Nanobody swaps at the surface of LptC

The target is LptC from Pasteurellaceae, part of the system that exports lipopolysaccharide to the bacterial outer membrane. Its site combines a helix bearing aromatic side chains, strands with hydrophobic patches, and polar loops.

Target sequence: MALSDKIEHYTVNEQTLFTAPLVYLYPTTSNEKEQNPNQNVDFFSTQNWKLSANQARLTKDQILYLEGNVVVQSLTSDSRLQRIETESAVVNLKTQDMTSETQVKIKGKNFSSTGLKLVGNLRQQVATLKEQVKTYYEVSKQ

Starting nanobody: QVQLVESGGGLVQAGGSLRLSCAASGSVLFIGGMGWYRQAPGKQRELVAAINNRDIIKYADSVKGRFTLSRDNAKNTVYLQMNSLKPEDTAVYYCNVGSGGGYWGQGTQVTVSS

This is the structural model for those sequences.
């Protein structure tokens, strides 16, 4: 689901521009799991994401280019991975692969990290920072 | 890309113990959930134990009380302590990242003799 202040569609290249977009990504529910709806669904399929930026461009192949104040926010309050911030990112909406070539800040429940060149996947909750990585672990408190 | 390396399998007599480990290789910063699945010959792959992105652990009923899962987040490594092993625990054990999809290890054989 996407919300935006302005939406422009360009027929020539089949791209859609969004000003101040909010994009909500939900876990994909497989039809194969409908016969056993309570088995592992809540255990694994708990991560929802909100994506925001100053602007975005969506291609026909479902590739979302995000620019300016890019924020990827977990909607699950007790998740270990909570927030990713960067100035430029690319998200494949079909696979939820995410990349960024700029500075990235990552906030987790008990850590924070900064670095360059994010490669990750939001559905599978895997992230790598490839360069200039600095990670800070917080002392646990409640 | 995430590469997963399992170790710790082998042959053991019934009632014995093994400890499996799975390490994510490369420069991976964060892995939300990890787990162990197993597949015996002629059977479907089944969940054994997993830890999710909220640090909640789930076990298959057949292993509760005998197997213990733990995770070292700084090393992106998950361990499975397997005690009181039975011949029906014989299988290839696979490490997984991505909640039953995503990335899989090559597997490690566990054989429990009677």
């Amino acid at each position: 689901m996407a919300l935006s202040d302005k939406i422009e569609h360009y027929t020539v290249n089949e791209q859609t521009l969004f000003t101040a977009p909010l994009v909500y990504l939900y876990p994909t529910t497989s039809n194969e799991k409908e016969q056993n709806p309570n088995q592992n669904v809540d255990f694994f399929s708990t991560q929802n994401w909100k994506l925001s930026a100053n602007q975005a461009r969506l291609t026909k192949d479902q590739i979302l280019y995000l620019e300016g104040n890019v924020v990827v926010q977990s909607l699950t309050s007790d998740s270990r991975l909570q927030r990713i911030e960067t100035e430029s990112a690319v998200v494949n909406l079909k696979t939820q692969d995410m990349t960024s070539e700029t500075q990235v800040k990552i906030k987790g429940k008990n850590f924070s990290s900064t670095g360059l060149k994010l490669v990750g996947n939001l559905r599978q909750q895997v992230a790598t920072l490839k360069e200039q990585v600095k990670t800070y672990y917080e002392v646990s408190k409640q | 890309q995430v590469q997963l390396v399992e170790s710790g399998g082998g042959l053991v007599q019934a009632g014995g113990s093994l400890r499996l480990s799975c390490a994510a290789s490369g420069s991976v910063l964060f892995i939300g959930g990890m787990g162990w699945y197993r597949q015996a010959p002629g059977k479907q792959r089944e969940l054994v134990a997993a830890i999710n992105n909220r640090d909640i652990i789930k076990y298959a009923d057949s292993v509760k009380g005998r197997f213990t899962l733990s995770r070292d987040n700084a090393k992106n490594t998950v361990y499975l302590q397997m005690n009181s092993l039975k011949p029906e625990d014989t299988a290839v054990y696979y490490c997984n990242v991505g909640s039953g999809g995503g990335y899989w290890g090559q597997g490690t054989q566990v054989t429990v003799s009677s």

Numbering is sequential along each chain, not by an antibody scheme. At the start, the binder's CDR1 makes backbone hydrogen bonds with target Q125 and A127, its CDR2 covers target F43 and F44 and reaches the D78 to R80 loop, and its CDR3 rests against target F44 and V126. Every structure and binding outcome here comes from computation, not experiment. Each round makes its swaps in the parent sequence, the best binder so far.

Round 1. What consequence does G101S in CDR3 have for binding? Prediction: essentially none, so the parent sequence stays. Neither glycine nor serine holds a steady contact with the target, which may be why the added hydroxyl matters little. Elsewhere, binder L29 loses contact with target I106.

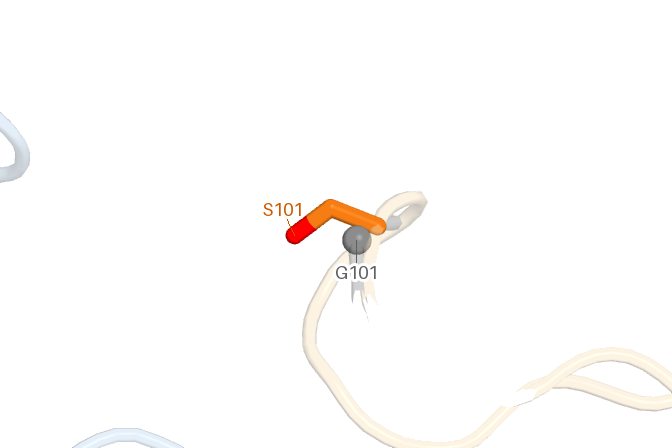
G101S, with the old side chain gray and the new one orange; target residues, blue in close-ups, are too distant to appear here. Throughout, dashed lines are the polar contacts of just the one model drawn; a bond that most other predictions lack is treated as absent in the text.

Round 2. How is binding affected by N52Y and I57V in CDR2? Prediction: very negatively, and both are dropped. Binder N52 lies against target F43 and hydrogen-bonds to its backbone, while binder I57 only grazes that residue. The variant cannot be placed reliably on the target. Tyrosine may be too bulky here, but the two swaps are not tested separately.

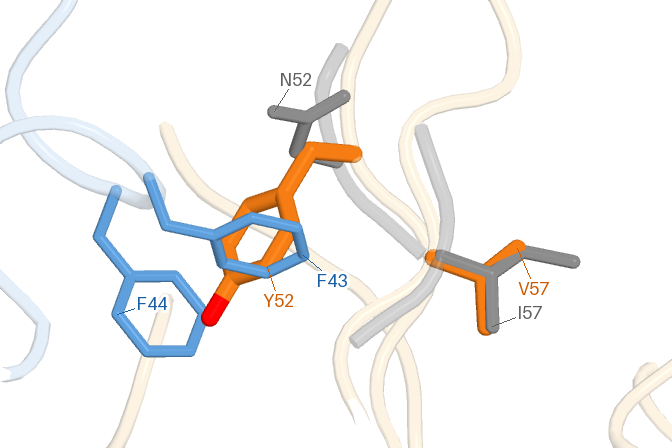
N52Y and I57V, laid onto the parent's pose, with target F43 and F44.

Round 3. Keep, cut or indifferent: what is the call on R54Y in CDR2 with S99W in CDR3? Prediction: cut; binding worsens. The tyrosine keeps arginine's contact with target D78 and adds hydrogen bonds to target T46 and Q47. The tryptophan, like serine, meets target F44, and adds bonds to target N36 and R123. Binder N53, however, loses its bond to target T46, and binder D55 no longer leans on target R80. Given the gains, the contacts do not readily explain the decline.

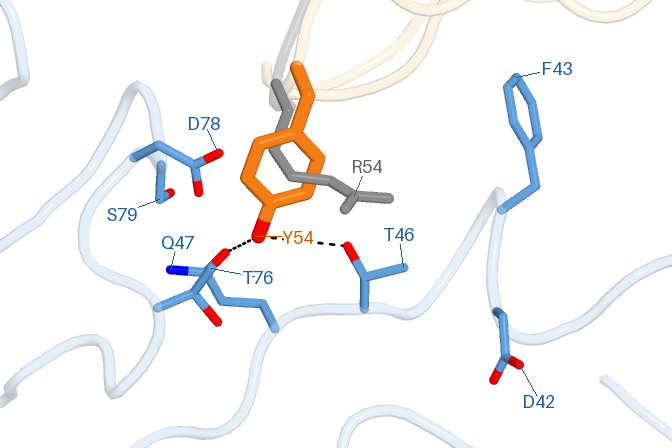
R54Y among target T46, Q47, T76, D78 and S79.

Round 4. Would L29I in CDR1 with S99G in CDR3 be a step backward? Prediction: no, a step forward, and both enter the parent sequence. Isoleucine keeps leucine's hydrophobic contacts with target I106 and L129 and its backbone bond to target A127, while trading contact with target S113 for packing against A127. Its branched shape plausibly suits pairing with a strand. Glycine largely gives up serine's contact with target F44, and binder L47 now meets target N40. Either swap could be responsible.

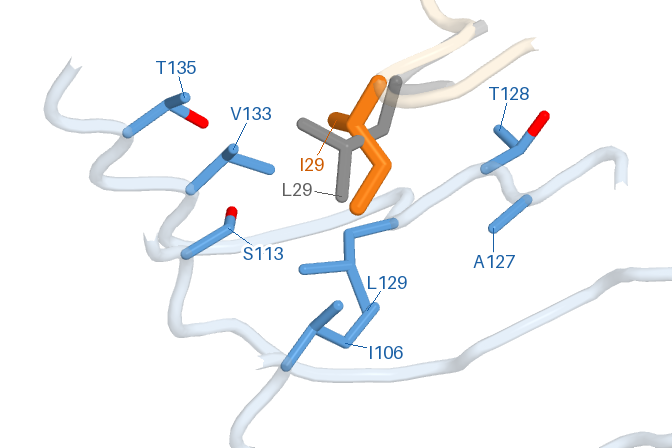
L29I beside target I106, S113, A127 and L129.

Round 5. Are I29L, F30D and I31E in CDR1, with I57M in CDR2, expected to strengthen or weaken binding? Prediction: to weaken it greatly, with no dependable pose, so none is kept. In the parent, binder I29 and F30 fill largely hydrophobic patches, the latter against target R80, L81, F111 and Q125, and the backbone of binder I31 bonds to target R80. Burying an acid in place of the ring is probably costly, though the other swaps may contribute.

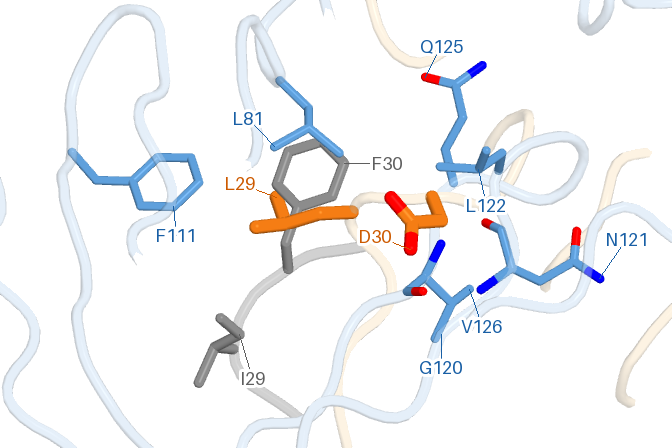
F30D and I29L, superimposed on the parent's pose, near target L81, F111, Q125 and V126.

Round 6. What does M34W in CDR1 do to binding? Prediction: binding becomes stronger, and W34 joins the parent sequence. Methionine has no steady target contact, and tryptophan only brushes target F44, while binder I29 gains contact with target T128. The larger ring may brace the binding loops, since its direct contact explains little.

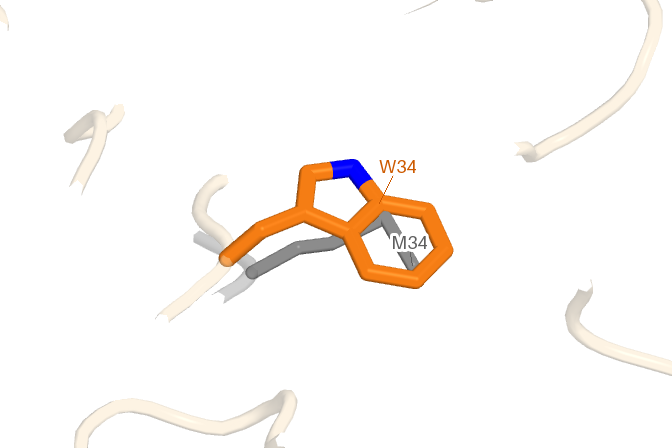
M34W, with no target residue near enough to draw.

Round 7. How is binding affected by N52H in CDR2? Prediction: very negatively, so the parent sequence stands. Histidine retains asparagine's contacts with target F43, reaches target F44 and hydrogen-bonds to target T46. Around it, binder N53 exchanges its bond to target T46 for one to S79, binder K58 loses its bond to target N40, and binder R71 stops resting on target R80. The ring may unsettle its neighbours more than its own contacts repay.

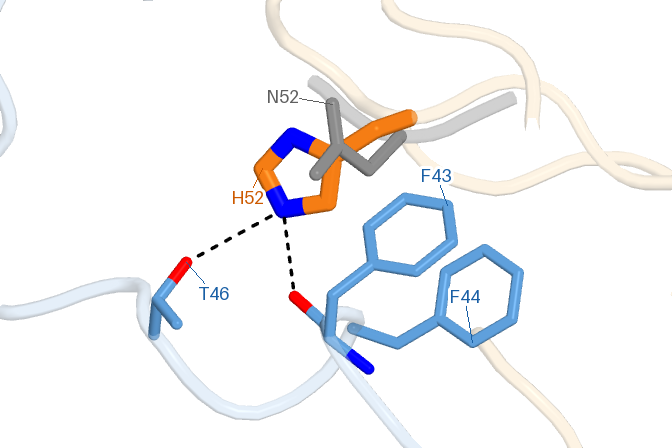
N52H with target F43, F44 and T46.

Round 8. What is the call on S27T in CDR1, N53I and I56E in CDR2, and G100S in CDR3: keep, cut or indifferent? Prediction: indifferent; binding is flat, and none is carried forward. Binder positions 27 and 100 lose backbone bonds to target L129 and Q39, respectively. Isoleucine cannot make asparagine's side-chain bonds to target T46, Q47 and Q125, while binder E56 still meets target F43. New bonds from the backbone of binder G32 and N52 to target R80, and from binder R54 to target T46, may compensate.

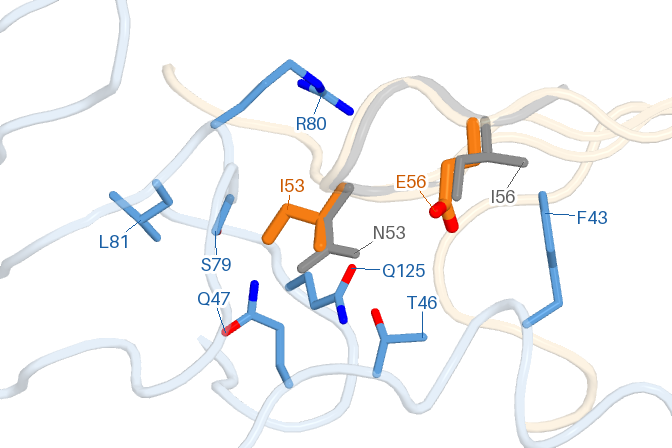
N53I and I56E near target F43, T46, Q47, R80 and Q125.

Round 9. Would F30V in CDR1 with N52R in CDR2 set this binder back? Prediction: yes, binding worsens sharply, and both are discarded. No trustworthy pose emerges. Valine likely covers less of target L81 and F111 than phenylalanine does, and a long, charged arginine may not fit asparagine's place beside target F43. Their effects cannot be separated.

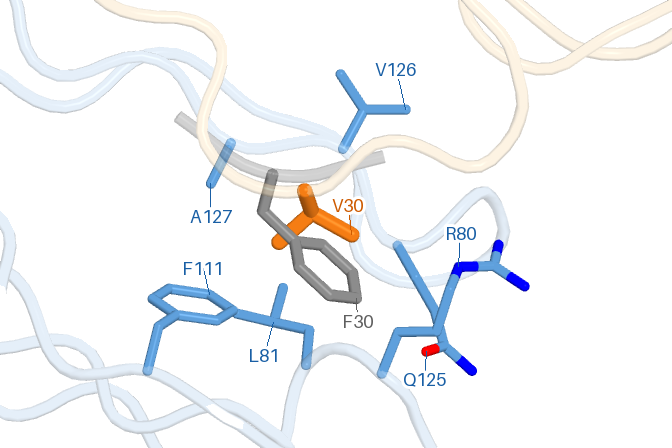
F30V facing target R80, L81, F111 and Q125.

Round 10. Should N52Y in CDR2 with G101A in CDR3 strengthen or weaken binding? Prediction: weaken it greatly, so the parent sequence is unchanged. The variant's placement is uncertain. In the parent, binder G101 merely skims target Q39 and Q124, whereas binder N52 bonds to target F43. The similar result in round 2 casts suspicion on tyrosine, although neither round tests it alone.

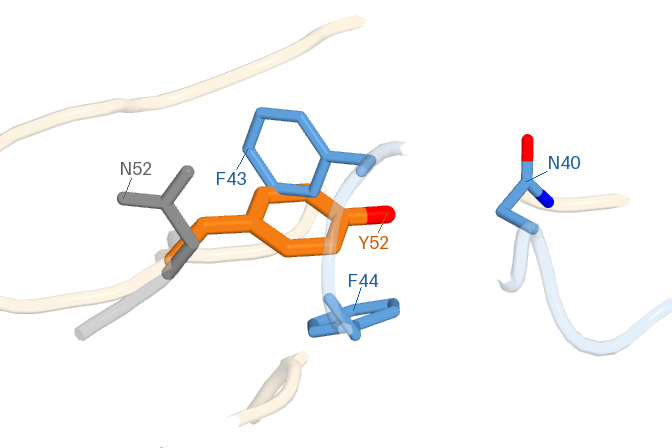
N52Y, overlaid on the parent's pose, with target N40, F43 and F44.

Round 11. What consequence do I51V and R54K in CDR2 have for binding? Prediction: little or none, and neither is adopted. Both side chains at binder position 51 scarcely reach target F43 and F44. Lysine keeps the positive charge but loses arginine's salt bridge to target D78, and binder A50 loses contact with target F43. A salt bridge gained between binder D55 and target R80 may offset this.

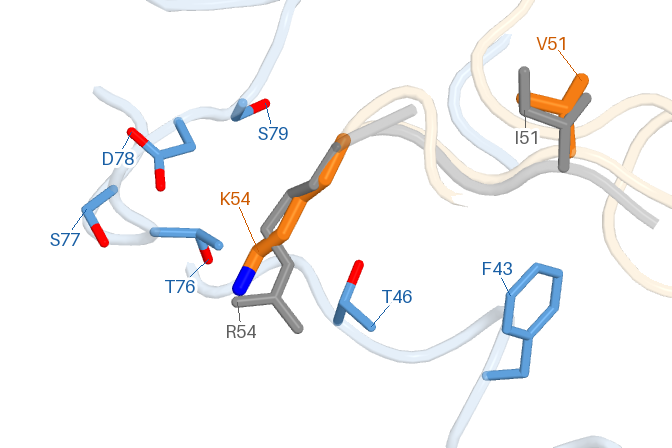
R54K and I51V near target F43, T46, T76 and D78.

Round 12. How is binding affected by I56R in CDR2? Prediction: it isn't, really, so the parent sequence keeps I56. Isoleucine's hydrophobic contact with target F43 gives way to a salt bridge from arginine to target D78, apparently an even trade.

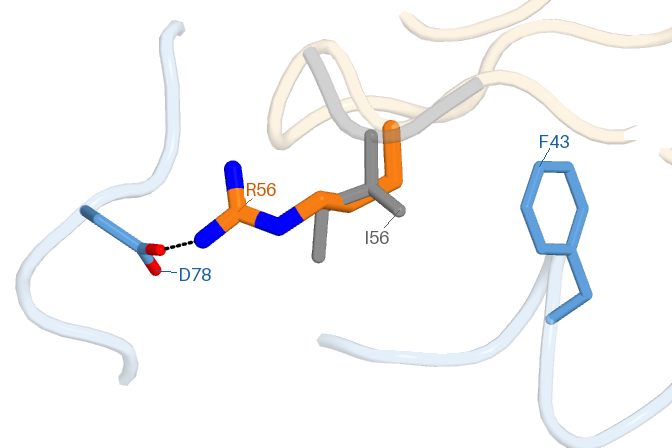
I56R with target F43 and D78.

Round 13. Keep, cut or indifferent: A50T in CDR2 with G98N in CDR3? Prediction: cut; binding is much worse. Threonine, like alanine, sits against target F43 and F44. Glycine lightly touches target Q124, and asparagine adds only glancing contacts with target F44 and Q125. The pose shifts, and binder L47 and K58 lose their hold on target N40, as binder N53 loses its bond to target T46. Extra bulk at either position may displace the binder.

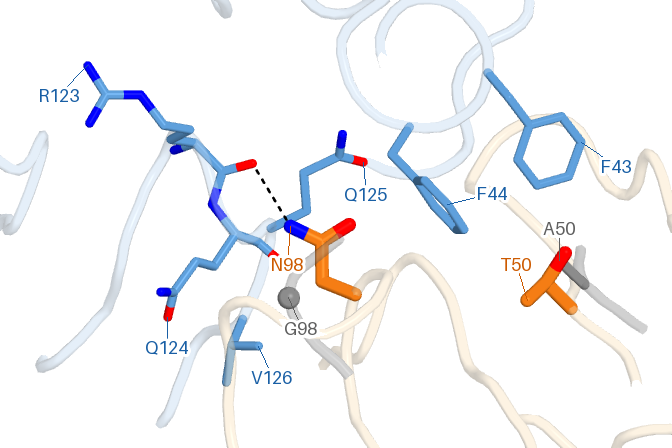
A50T and G98N beside target F43, F44, Q124 and Q125.

Round 14. Would N52H, N53Q and R54N in CDR2, with G102S in CDR3, be a step backward? Prediction: no, a step forward, and all four enter the parent sequence. Histidine gives up asparagine's bond to target F43 but nestles against target F43, F44 and T46, bonding to the last. The longer glutamine exchanges bonds to target T46, Q47 and Q125 for bonds to D78, while still holding R80. Binder N54 replaces a salt bridge to target D78 with a hydrogen bond, and binder S102 has no steady contact. Elsewhere, binder Y37 gains contact with target Q39, and binder I56 leaves target F43. Since N52H alone fares badly in round 7, its new neighbours may be accommodating it.

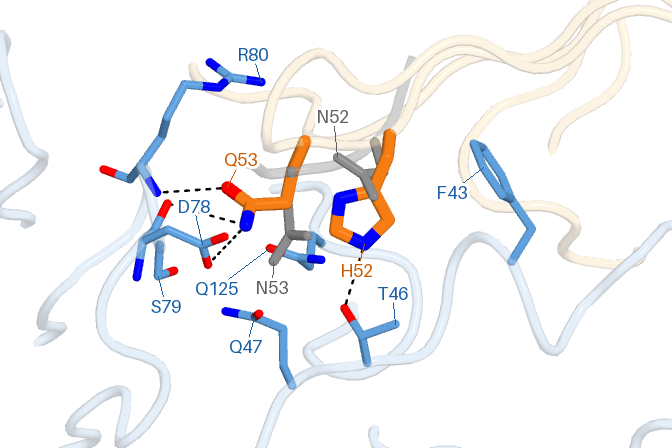
N53Q and N52H among target F43, T46, D78, S79, R80 and Q125.

Round 15. Are I29L in CDR1, H52N and Q53N in CDR2, and G99A in CDR3 expected to strengthen or weaken binding? Prediction: to weaken it greatly, so all are dropped. Leucine loses packing against target A127 and T128, and the asparagines lack the parent's bonds to target T46 and D78. Alanine meets target F44 but loses glycine's backbone bond to target Q39. Binder S27 and Y37 also release target L129 and Q39, respectively. Regained contacts with target F43 and N40 seem insufficient, and no single swap can be blamed.

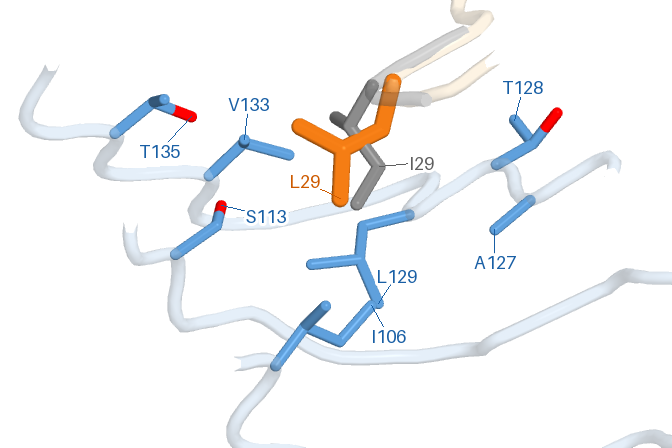
I29L beside target I106, S113, A127, T128 and L129.

Round 16. What does Q53N in CDR2 do to binding on its own? Prediction: binding becomes weaker, so the parent sequence keeps Q53. Asparagine still engages target R80 and Q125 but loses glutamine's bonds to target D78 and its contact with S79. Binder I29 also slips from target T128. With binder H52 and N54 alongside, glutamine's extra methylene appears to provide useful reach.

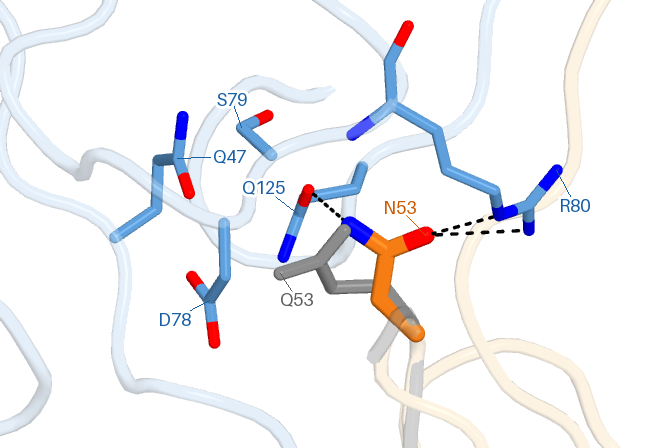
Q53N with target Q47, D78, S79, R80 and Q125.

The best design overall is that of round 14, which carries L29I, M34W, N52H, N53Q, R54N, S99G and G102S. Its interface is modelled with confidence, and it is predicted to bind far better than the starting nanobody.

Final sequence: QVQLVESGGGLVQAGGSLRLSCAASGSVIFIGGWGWYRQAPGKQRELVAAIHQNDIIKYADSVKGRFTLSRDNAKNTVYLQMNSLKPEDTAVYYCNVGGGGSYWGQGTQVTVSS

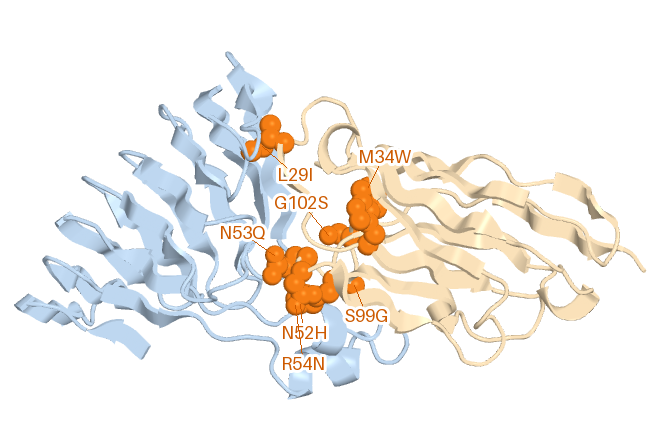
The whole final complex, with the target pale blue, the binder pale orange and side chains that differ from the start as orange spheres.

What does LptC want from a binder? In CDR1, the predictions favor backbone pairing from binder positions 27, 29, 30 and 32 to target L129, A127 and Q125, supported by hydrophobic side chains: isoleucine at 29 against target I106 and L129, and phenylalanine at 30 against target L81 and F111. Tryptophan at binder position 34 helps as a single swap, probably indirectly.

In CDR2, they favor a small alanine at 50 over target F43 and F44, followed by the polar set of binder H52, Q53 and N54, which bonds to target T46, D78 and R80. Glutamine outperforms asparagine at 53 within that set. Binder V97 and Y103 supply hydrophobic cover for target V126, while binder Y37, L47 and G99 meet target Q39 and N40.

The predictions argue against introducing histidine alone at binder position 52. Less certainly, because these swaps come in combinations, they also disfavor tyrosine or arginine at 52, losing the ring at 30, acids at 30 and 31, and added bulk at 50, 98 or 99. Extra contacts at one position do not guarantee better predicted binding, so each swap is best judged together with what its neighbours gain and lose.